Notes on a minibinder for a NifU-family iron-sulfur protein

The target surface covered by this binder is an exposed strand edge flanked by loops, with a nonpolar middle, acidic residues toward one side and arginines toward the other. The target is the SUF system FeS assembly protein, NifU family, from unclassified Planktothrix, and the sequence shown may be only one domain of it. Proteins of this family help assemble iron-sulfur clusters. Structures and binding outcomes alike were computed here, and none was measured in the laboratory.

Target sequence: MNFPPSQRHISQQVILEHAQKPRHRGKTNPIHLSQEQNNPYCGDIVQLTIELDSTGDLIKDIKFEGRGCAVSMASADLMAEVLRGKTITESLLIIQDFLNLIQGNYQFNQPFEKLNVFTTIVQFPIRMKCAALSWSTLETALKSYLHNPILIECERRSHLSS
Starting binder, 84 residues: SLEMRVGSVSVIMRHVFRDGRHFVRVPLEDGDKEFVADVSLENGKYIAALRPLGEVSERALRKIIRVLLENINLAIDILERAMQ

Predicted structure:
Amino acid sequence: MNFPPSQRHISQQVILEHAQKPRHRGKTNPIHLSQEQNNPYCGDIVQLTIELDSTGDLIKDIKFEGRGCAVSMASADLMAEVLRGKTITESLLIIQDFLNLIQGNYQFNQPFEKLNVFTTIVQFPIRMKCAALSWSTLETALKSYLHNPILIECERRSHLSS
Amino acid sequence: SLEMRVGSVSVIMRHVFRDGRHFVRVPLEDGDKEFVADVSLENGKYIAALRPLGEVSERALRKIIRVLLENINLAIDILERAMQ
């Protein structure tokens, strides 16, 4: 299904703005999580750093570096913008919804409507991979953090053993 | 929530109820080294799930594990009160 030319033009303007004037490029300080992935089909590289809050539950900040096409860079900037302040669990759900959006199987409602610009731009498989790169990179970092703790069996200590 | 200091290590313990589970979340900080442990009751055993935030040395990790285990009764007390 093709989109009207005016809707495609507006989406292209949003993409170019976020690619040319990103708000979230750089590295977090401190760095609590980091992850890098590349897309060998278009040569894109995305490097993410994440700051968590002191509970380890909330994404306080996300920043990106790397190089790539306007779609991959704009996608990284928009991802960082919308996922700041979300929990890790909320972020993983939103990541899945975004991956469905670029495949044409989802559309965001408020407050994430800005992400729908990728529906009109990413109609071809190679552009889908560019749009997905930062989101899959973040998913990898968050899943590794959640699913690979150091597990310690513990028990009450006796007061006599002090 | 409970706050304390063990030597150079700052420790917070607070009960969390999330997704039908009770656990005690334990942030631990030693200077710029940060960790989070979640203490829960799993299949009749107390388990601490420890996550470093960022890169940490093996020495820093062993120190944090020692501090956590030396004070584990406090976390277990909080967890048991929340679960009754």
């Amino acid at each position: 299904m093709n989109f009207p030319p005016s809707q495609r033009h507006i989406s292209q303007q949003v993409i170019l703005e976020h690619a040319q004037k990103p708000r979230h490029r750089g590295k977090t300080n401190p760095i609590h999580l980091s992850q890098e992935q590349n897309n060998p089909y278009c040569g894109d590289i995305v490097q993410l750093t994440i700051e968590l809050d002191s509970t380890g539950d909330l994404i306080k900040d996300i920043k990106f570096e790397g190089r790539g096409c306007a779609v991959s860079m704009a996608s990284a900037d928009l991802m960082a913008e919308v996922l700041r302040g979300k929990t890790i669990t909320e972020s993983l759900l939103i990541i899945q919804d975004f991956l469905n959006l670029i495949q044409g199987n989802y559309q965001f409602n408020q407050p994430f409507e800005k992400l729908n610009v990728f529906t009109t731009i990413v109609q071809f498989p190679i552009r889908m991979k560019c749009a997905a790169l930062s989101w899959s990179t973040l998913e990898t970092a968050l899943k590794s953090y959640l699913h690979n703790p150091i597990l310690i069996e513990c028990e009450r200590r006796s007061h006599l053993s002090s | 929530s409970l706050e304390m200091r063990v030597g150079s290590v700052s420790v917070i313990m607070r009960h969390v109820f999330r997704d039908g589970r009770h656990f005690v979340r334990v942030p631990l900080e030693d200077g710029d080294k940060e960790f989070v442990a979640d203490v829960s009751l799993e299949n009749g055993k107390y388990i601490a799930a420890l996550r470093p935030l960022g890169e940490v040395s093996e020495r820093a990790l062993r120190k944090i594990i020692r501090v956590l285990l030396e004070n584990i009764n406090l976390a277990i007390d909080i967890l048991e009160r929340a679960m009754q």

In the starting model, strand 5 of the binder ran along target residues I150 to C154. Binder residues Y46, A48 and L50 made backbone-to-backbone hydrogen bonds with target C154, I152 and I150. Binder helix 1 placed L61, I65 and L69 against the target isoleucines I150 and I152, while D77 and E80 formed salt bridges with target R156. On the other side, binder R18 and R25 paired with target D57. Each trial below was compared with the current lead, meaning the best design so far by predicted binding.

Trial 1 made the mutation E34L on binder strand 4. If E34L is made, the model predicted, the binder will bind the target better, so L34 was carried forward. E34 had hydrogen-bonded to target H32. L34 gave that up and only lightly touched H32, D53 and S54. The contacts alone do not account for the gain, but one possible reason is that a negative charge was removed from the neighborhood of the acidic D53.

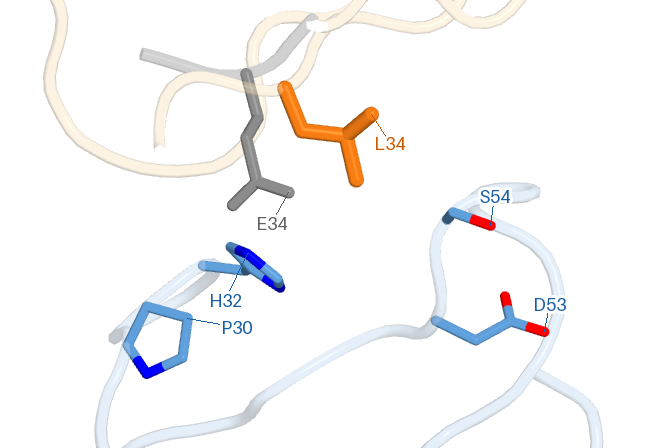
E34L in the binder, with the old side chain in gray, the new one in orange, and target residues P30, H32, D53 and S54 in blue. Dashes in these pictures mark polar contacts in a single prediction; the description keeps to bonds found in a majority of the models.

Trial 2 made the mutation R25K on strand 3. R25K in the binder was predicted to strengthen binding to the target, and K25 joined the current lead. R25 had held a salt bridge with target D57. K25 kept that salt bridge and also rested against T55. Both side chains are positive, so the charge match to D57 survived, and the added contact with T55 may have helped.

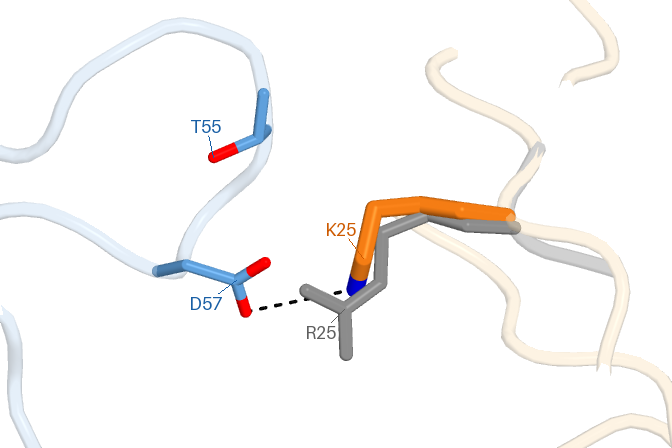
R25K in the binder, beside target residues T55 and D57.

Trial 3 combined four mutations, L34N/I47N/L53Y/E80Y. Logged against the current lead, the set was predicted to be far worse, and the lead stayed as it was. L34 had touched target S54, whereas N34 only grazed H32. On strand 5, I47 had lain against E153, and N47 made only slight contact with I152, E153 and C154. In the loop after that strand, Y53 kept the contacts of L53 with H32, L52 and Y145, reached G56, and hydrogen-bonded to the backbone of D53 and S54. On the helix, Y80 lost the salt bridge of E80 with R156. The loss of nonpolar contact and of a charge pair may have outweighed what Y53 added, but the trial cannot divide the blame.

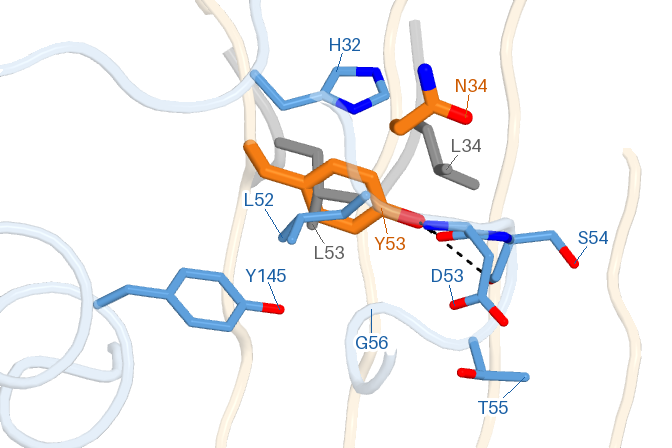
L53Y and L34N in the binder, beside target residues H32, L52, D53, S54, T55, G56 and Y145.

Trial 4 made the mutation A49E on strand 5. In our computational screen, A49E was predicted to leave binding about unchanged, and A49 was kept. A49 had sat against target P149. E49 kept that contact and extended to L151. The extra contact may have been offset by putting a charge beside nonpolar residues.

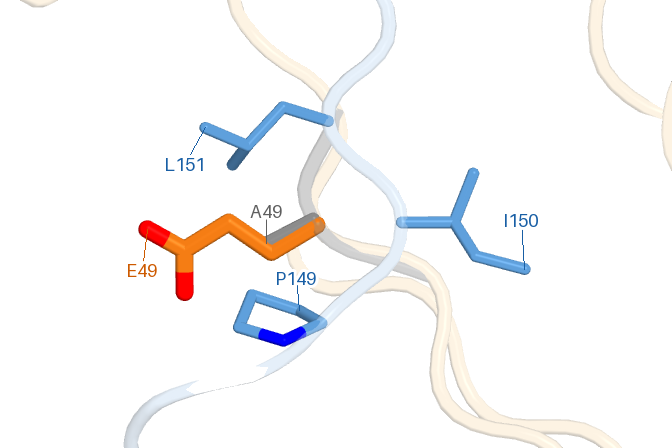
A49E in the binder, beside target residues P149, I150 and L151.

Trial 5 made the mutation N73E on helix 1. If N73E is made, the prediction ran, the binder will bind the target about equally well, and N73 stayed in the lead. N73 had touched target R156 and R157 and hydrogen-bonded to the backbone of R157. E73 kept the hydrogen bond and the contact with R156, but no longer lay against R157. Nearby, L50 lost its contact with I152, I72 lost its contact with R157, and L69 lost a backbone hydrogen bond to R157. A negative charge suits two arginines, and that benefit may have been cancelled by these losses.

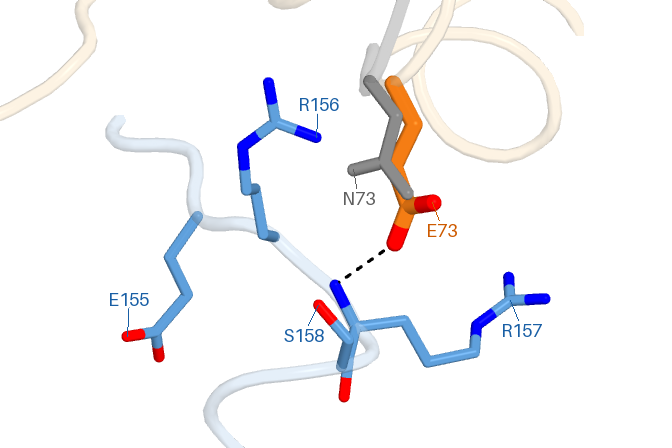
N73E in the binder, beside target residues E155, R156, R157 and S158.

Trial 6 returned to position 49 with the mutation A49V. A49V in the binder was predicted to weaken binding to the target greatly, and A49 was kept again. V49 touched P149 and L151, the same two target residues that E49 had reached in trial 4. The one recorded loss was the contact between binder R51 and target L146. That seems too little to explain so large a drop, so the cause remains open.

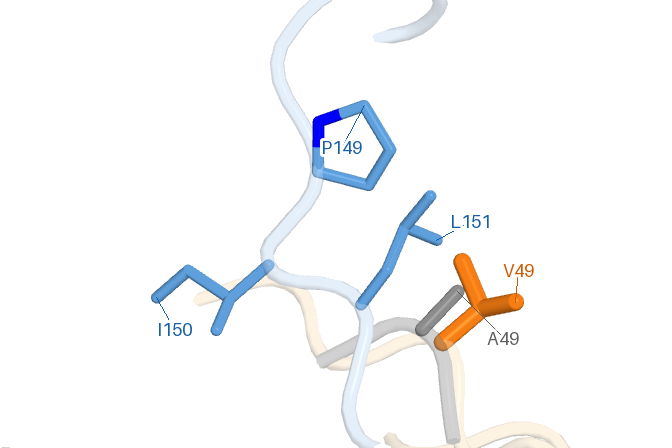
A49V in the binder, beside target residues P149, I150 and L151.

Trial 7 combined P27I/L34N/A49E/N73D. Logged against the current lead, the set was predicted to be better, and all four mutations were carried forward. On strand 3, P27 had only brushed target S54, while I27 lay against S54 and T55. N34 held no steady contact where L34 had met S54. E49 again touched both P149 and L151. D73 kept the contacts of N73 with R156 and R157, and its hydrogen bonds reached the backbone of S158 as well as R157. The acidic D73 beside two arginines is a plausible contributor, but only A49E had been tried alone, where it came out level, so the gain belongs to the set.

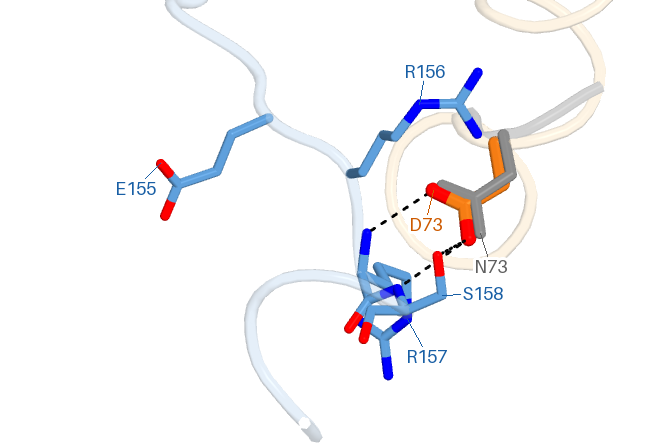
N73D in the binder, beside target residues E155, R156, R157 and S158.

Trial 8 made the mutation E80R near the end of helix 1. In our computational screen, E80R was predicted to leave binding about unchanged, and E80 was retained. E80 had formed a salt bridge with target R156, and R80 put a like charge close to it. That swap would normally be expected to cost something. Binder D77 still paired with R156, which may be why the exchange mattered so little.

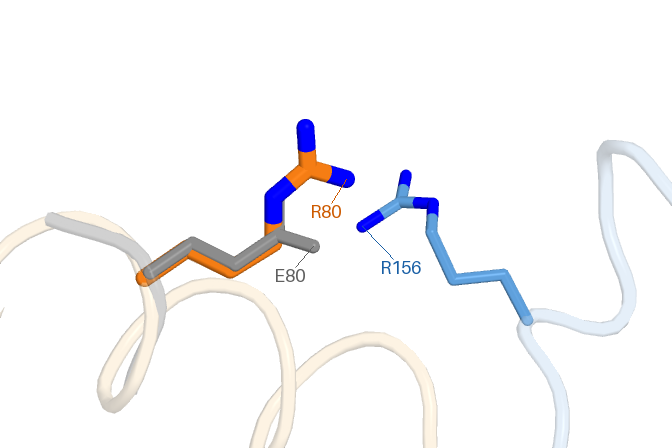
E80R in the binder, beside target residue R156.

Trial 9 made the mutation L61M on helix 1. If L61M is made, the model predicted, the binder will bind the target about equally well, so the lead kept L61. Both side chains rested against target I150. Leucine and methionine are both nonpolar and similar in size, which fits the level result.

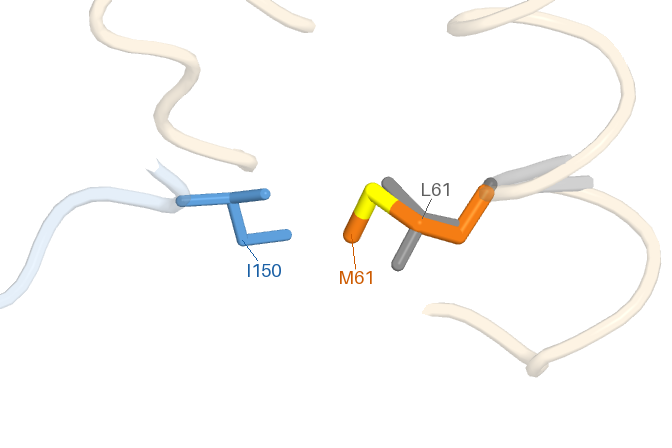
L61M in the binder, beside target residue I150.

Trial 10 made the mutation A48L in the middle of strand 5. A48L in the binder was predicted to leave binding to the target about as it was, and A48 stayed. The backbone hydrogen bond with target I152 was unaffected, and L48 added side-chain contact with I152. Binder L50 and L69 lost their own contacts with I152, though L50 gained one with I150. The new side chain seems to have replaced its neighbors' contacts more than added to them.

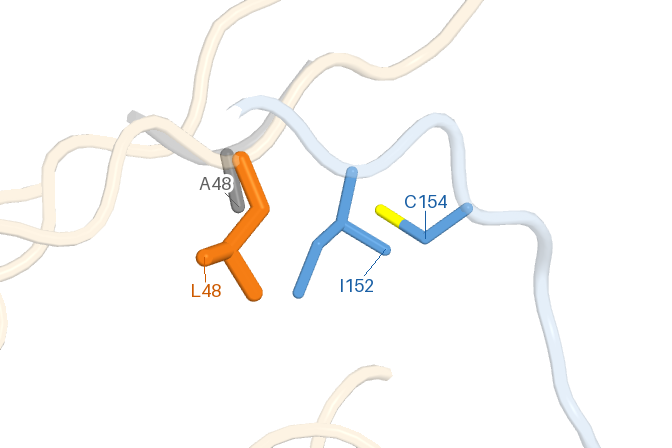
A48L in the binder, beside target residues I152 and C154.

Trial 11 made the mutation L53Y, this time alone. Logged against the current lead, L53Y was predicted to be worse, and L53 was kept. L53 had touched target H32, G56 and Y145. Y53 held all three, added L52, and hydrogen-bonded to the backbone of D53 and S54. Meanwhile binder R51 lost contact with L146, and P52 lost contact with I150. The larger side chain may have disturbed its neighbors, but the contact list does not settle the matter.

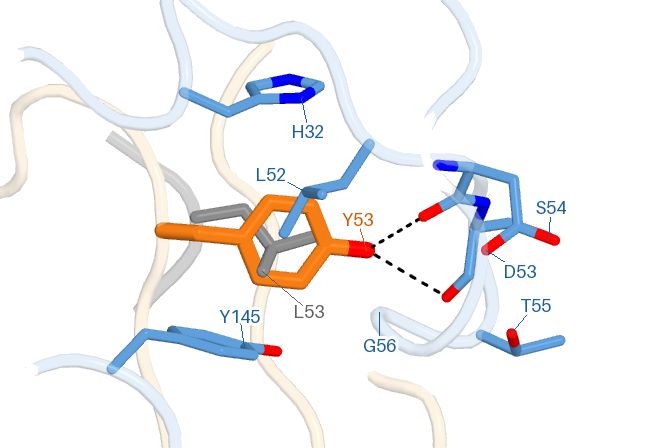
L53Y in the binder, beside target residues H32, L52, D53, S54, T55, G56 and Y145.

Trial 12 combined R14L/R18K/L50R/L69E. In our computational screen, the set was predicted to weaken binding greatly, and none of it was carried forward. In the lead, R14 lightly touched target T55, R18 paired with D57, and L50 and L69 both lay against I152. With the four mutations, the model no longer placed the binder reliably, so there were no new contacts to read. Putting charges at two positions that had faced a nonpolar isoleucine is a likely reason, though the set was never separated.

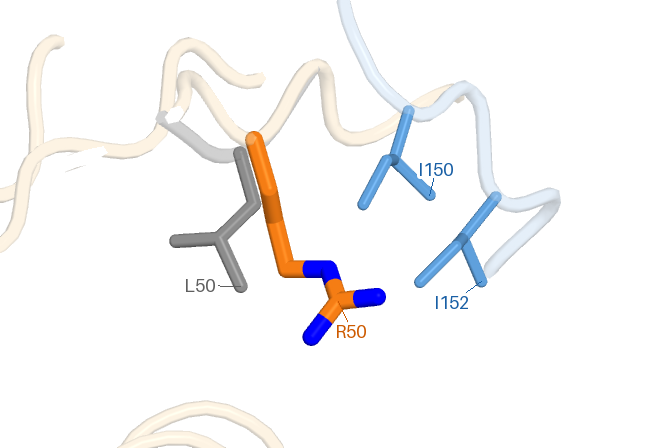
L50R in the binder, beside target residues I150 and I152.

Trial 13 made the mutation A48V. If A48V is made, the prediction ran, the binder will bind the target about equally well, so A48 remained. V48 kept the backbone hydrogen bond with target I152 and touched its side chain. L50 lost its contact with I152, and L53 its contact with G56, while V36 gained one with G56. As with leucine here, gains and losses appear to have balanced.

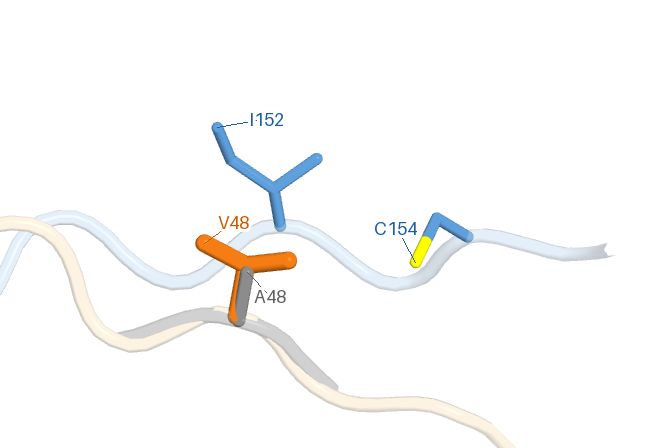
A48V in the binder, beside target residues I152 and C154.

Trial 14 made the mutation A48W. A48W in the binder was predicted to weaken binding to the target, and the lead was unchanged. W48 kept the backbone hydrogen bond and touched both I152 and C154. L50 and L69 lost I152, and L53 lost G56. Leucine had caused the same losses without a predicted penalty, so the greater bulk of tryptophan is the likelier reason.

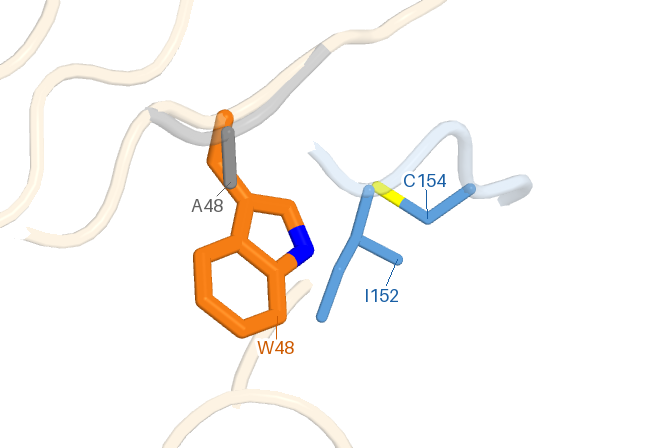
A48W in the binder, beside target residues I152 and C154.

Trial 15 combined K45T/R51I/I76T/E80R. Logged against the current lead, the set was predicted to be far worse, and it was set aside. T45 still touched target E153 but lost the salt bridge of K45. I51 still met Y145 and P149 but lost the hydrogen bonds of R51 to the backbone of Y145 and L146. T76 only skimmed R156, where I76 had made firmer contact, and R80 again set like charge near R156. E80R had been level alone, so the lost polar contacts of K45 and R51 are likelier causes, though neither was isolated.

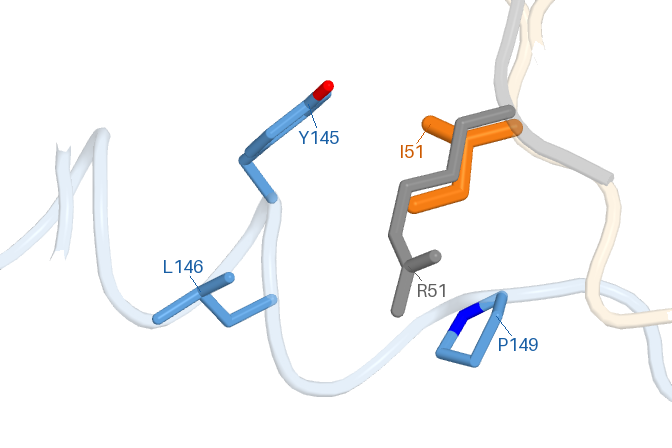
R51I in the binder, beside target residues Y145, L146 and P149.

The best design of the run was therefore the one from trial 7, which differed from the start by R25K/P27I/E34N/A49E/N73D and was predicted to bind far better than it.

Final binder: SLEMRVGSVSVIMRHVFRDGRHFVKVILEDGDKNFVADVSLENGKYIAELRPLGEVSERALRKIIRVLLENIDLAIDILERAMQ

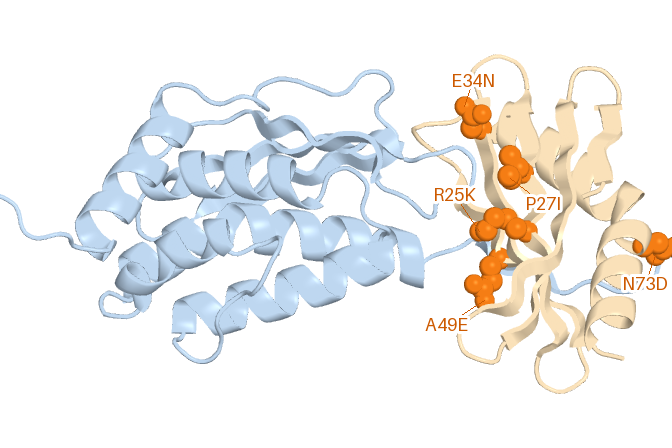
The whole final complex, with the target in pale blue, the binder in pale orange, and the side chains that differ from the start as orange spheres.

For this target, the predictions favored a binder strand paired with I150 to C154, backed by nonpolar helix residues. L50, L61, I65 and L69 supplied that nonpolar contact; methionine also served at 61, and charges at 50 and 69 are best avoided, although they were tested only within a set. Position 48 tolerated alanine, valine or leucine, but not tryptophan. Position 49 accepted alanine or glutamate, while valine was predicted to be costly for reasons unknown. Leucine was preferred to tyrosine at 53. Toward the acidic side, a positive residue at 25 suited D57, with lysine favored over arginine, and 34 did better without glutamate. K45 and R51 appear worth keeping for E153 and the backbone of Y145 and L146. Near R156 and R157, an acidic or polar residue fit at 73, with aspartate present in the best design, while the charge at 80 seemed to matter little. The value of I27 remains unproven, since it was never tried alone.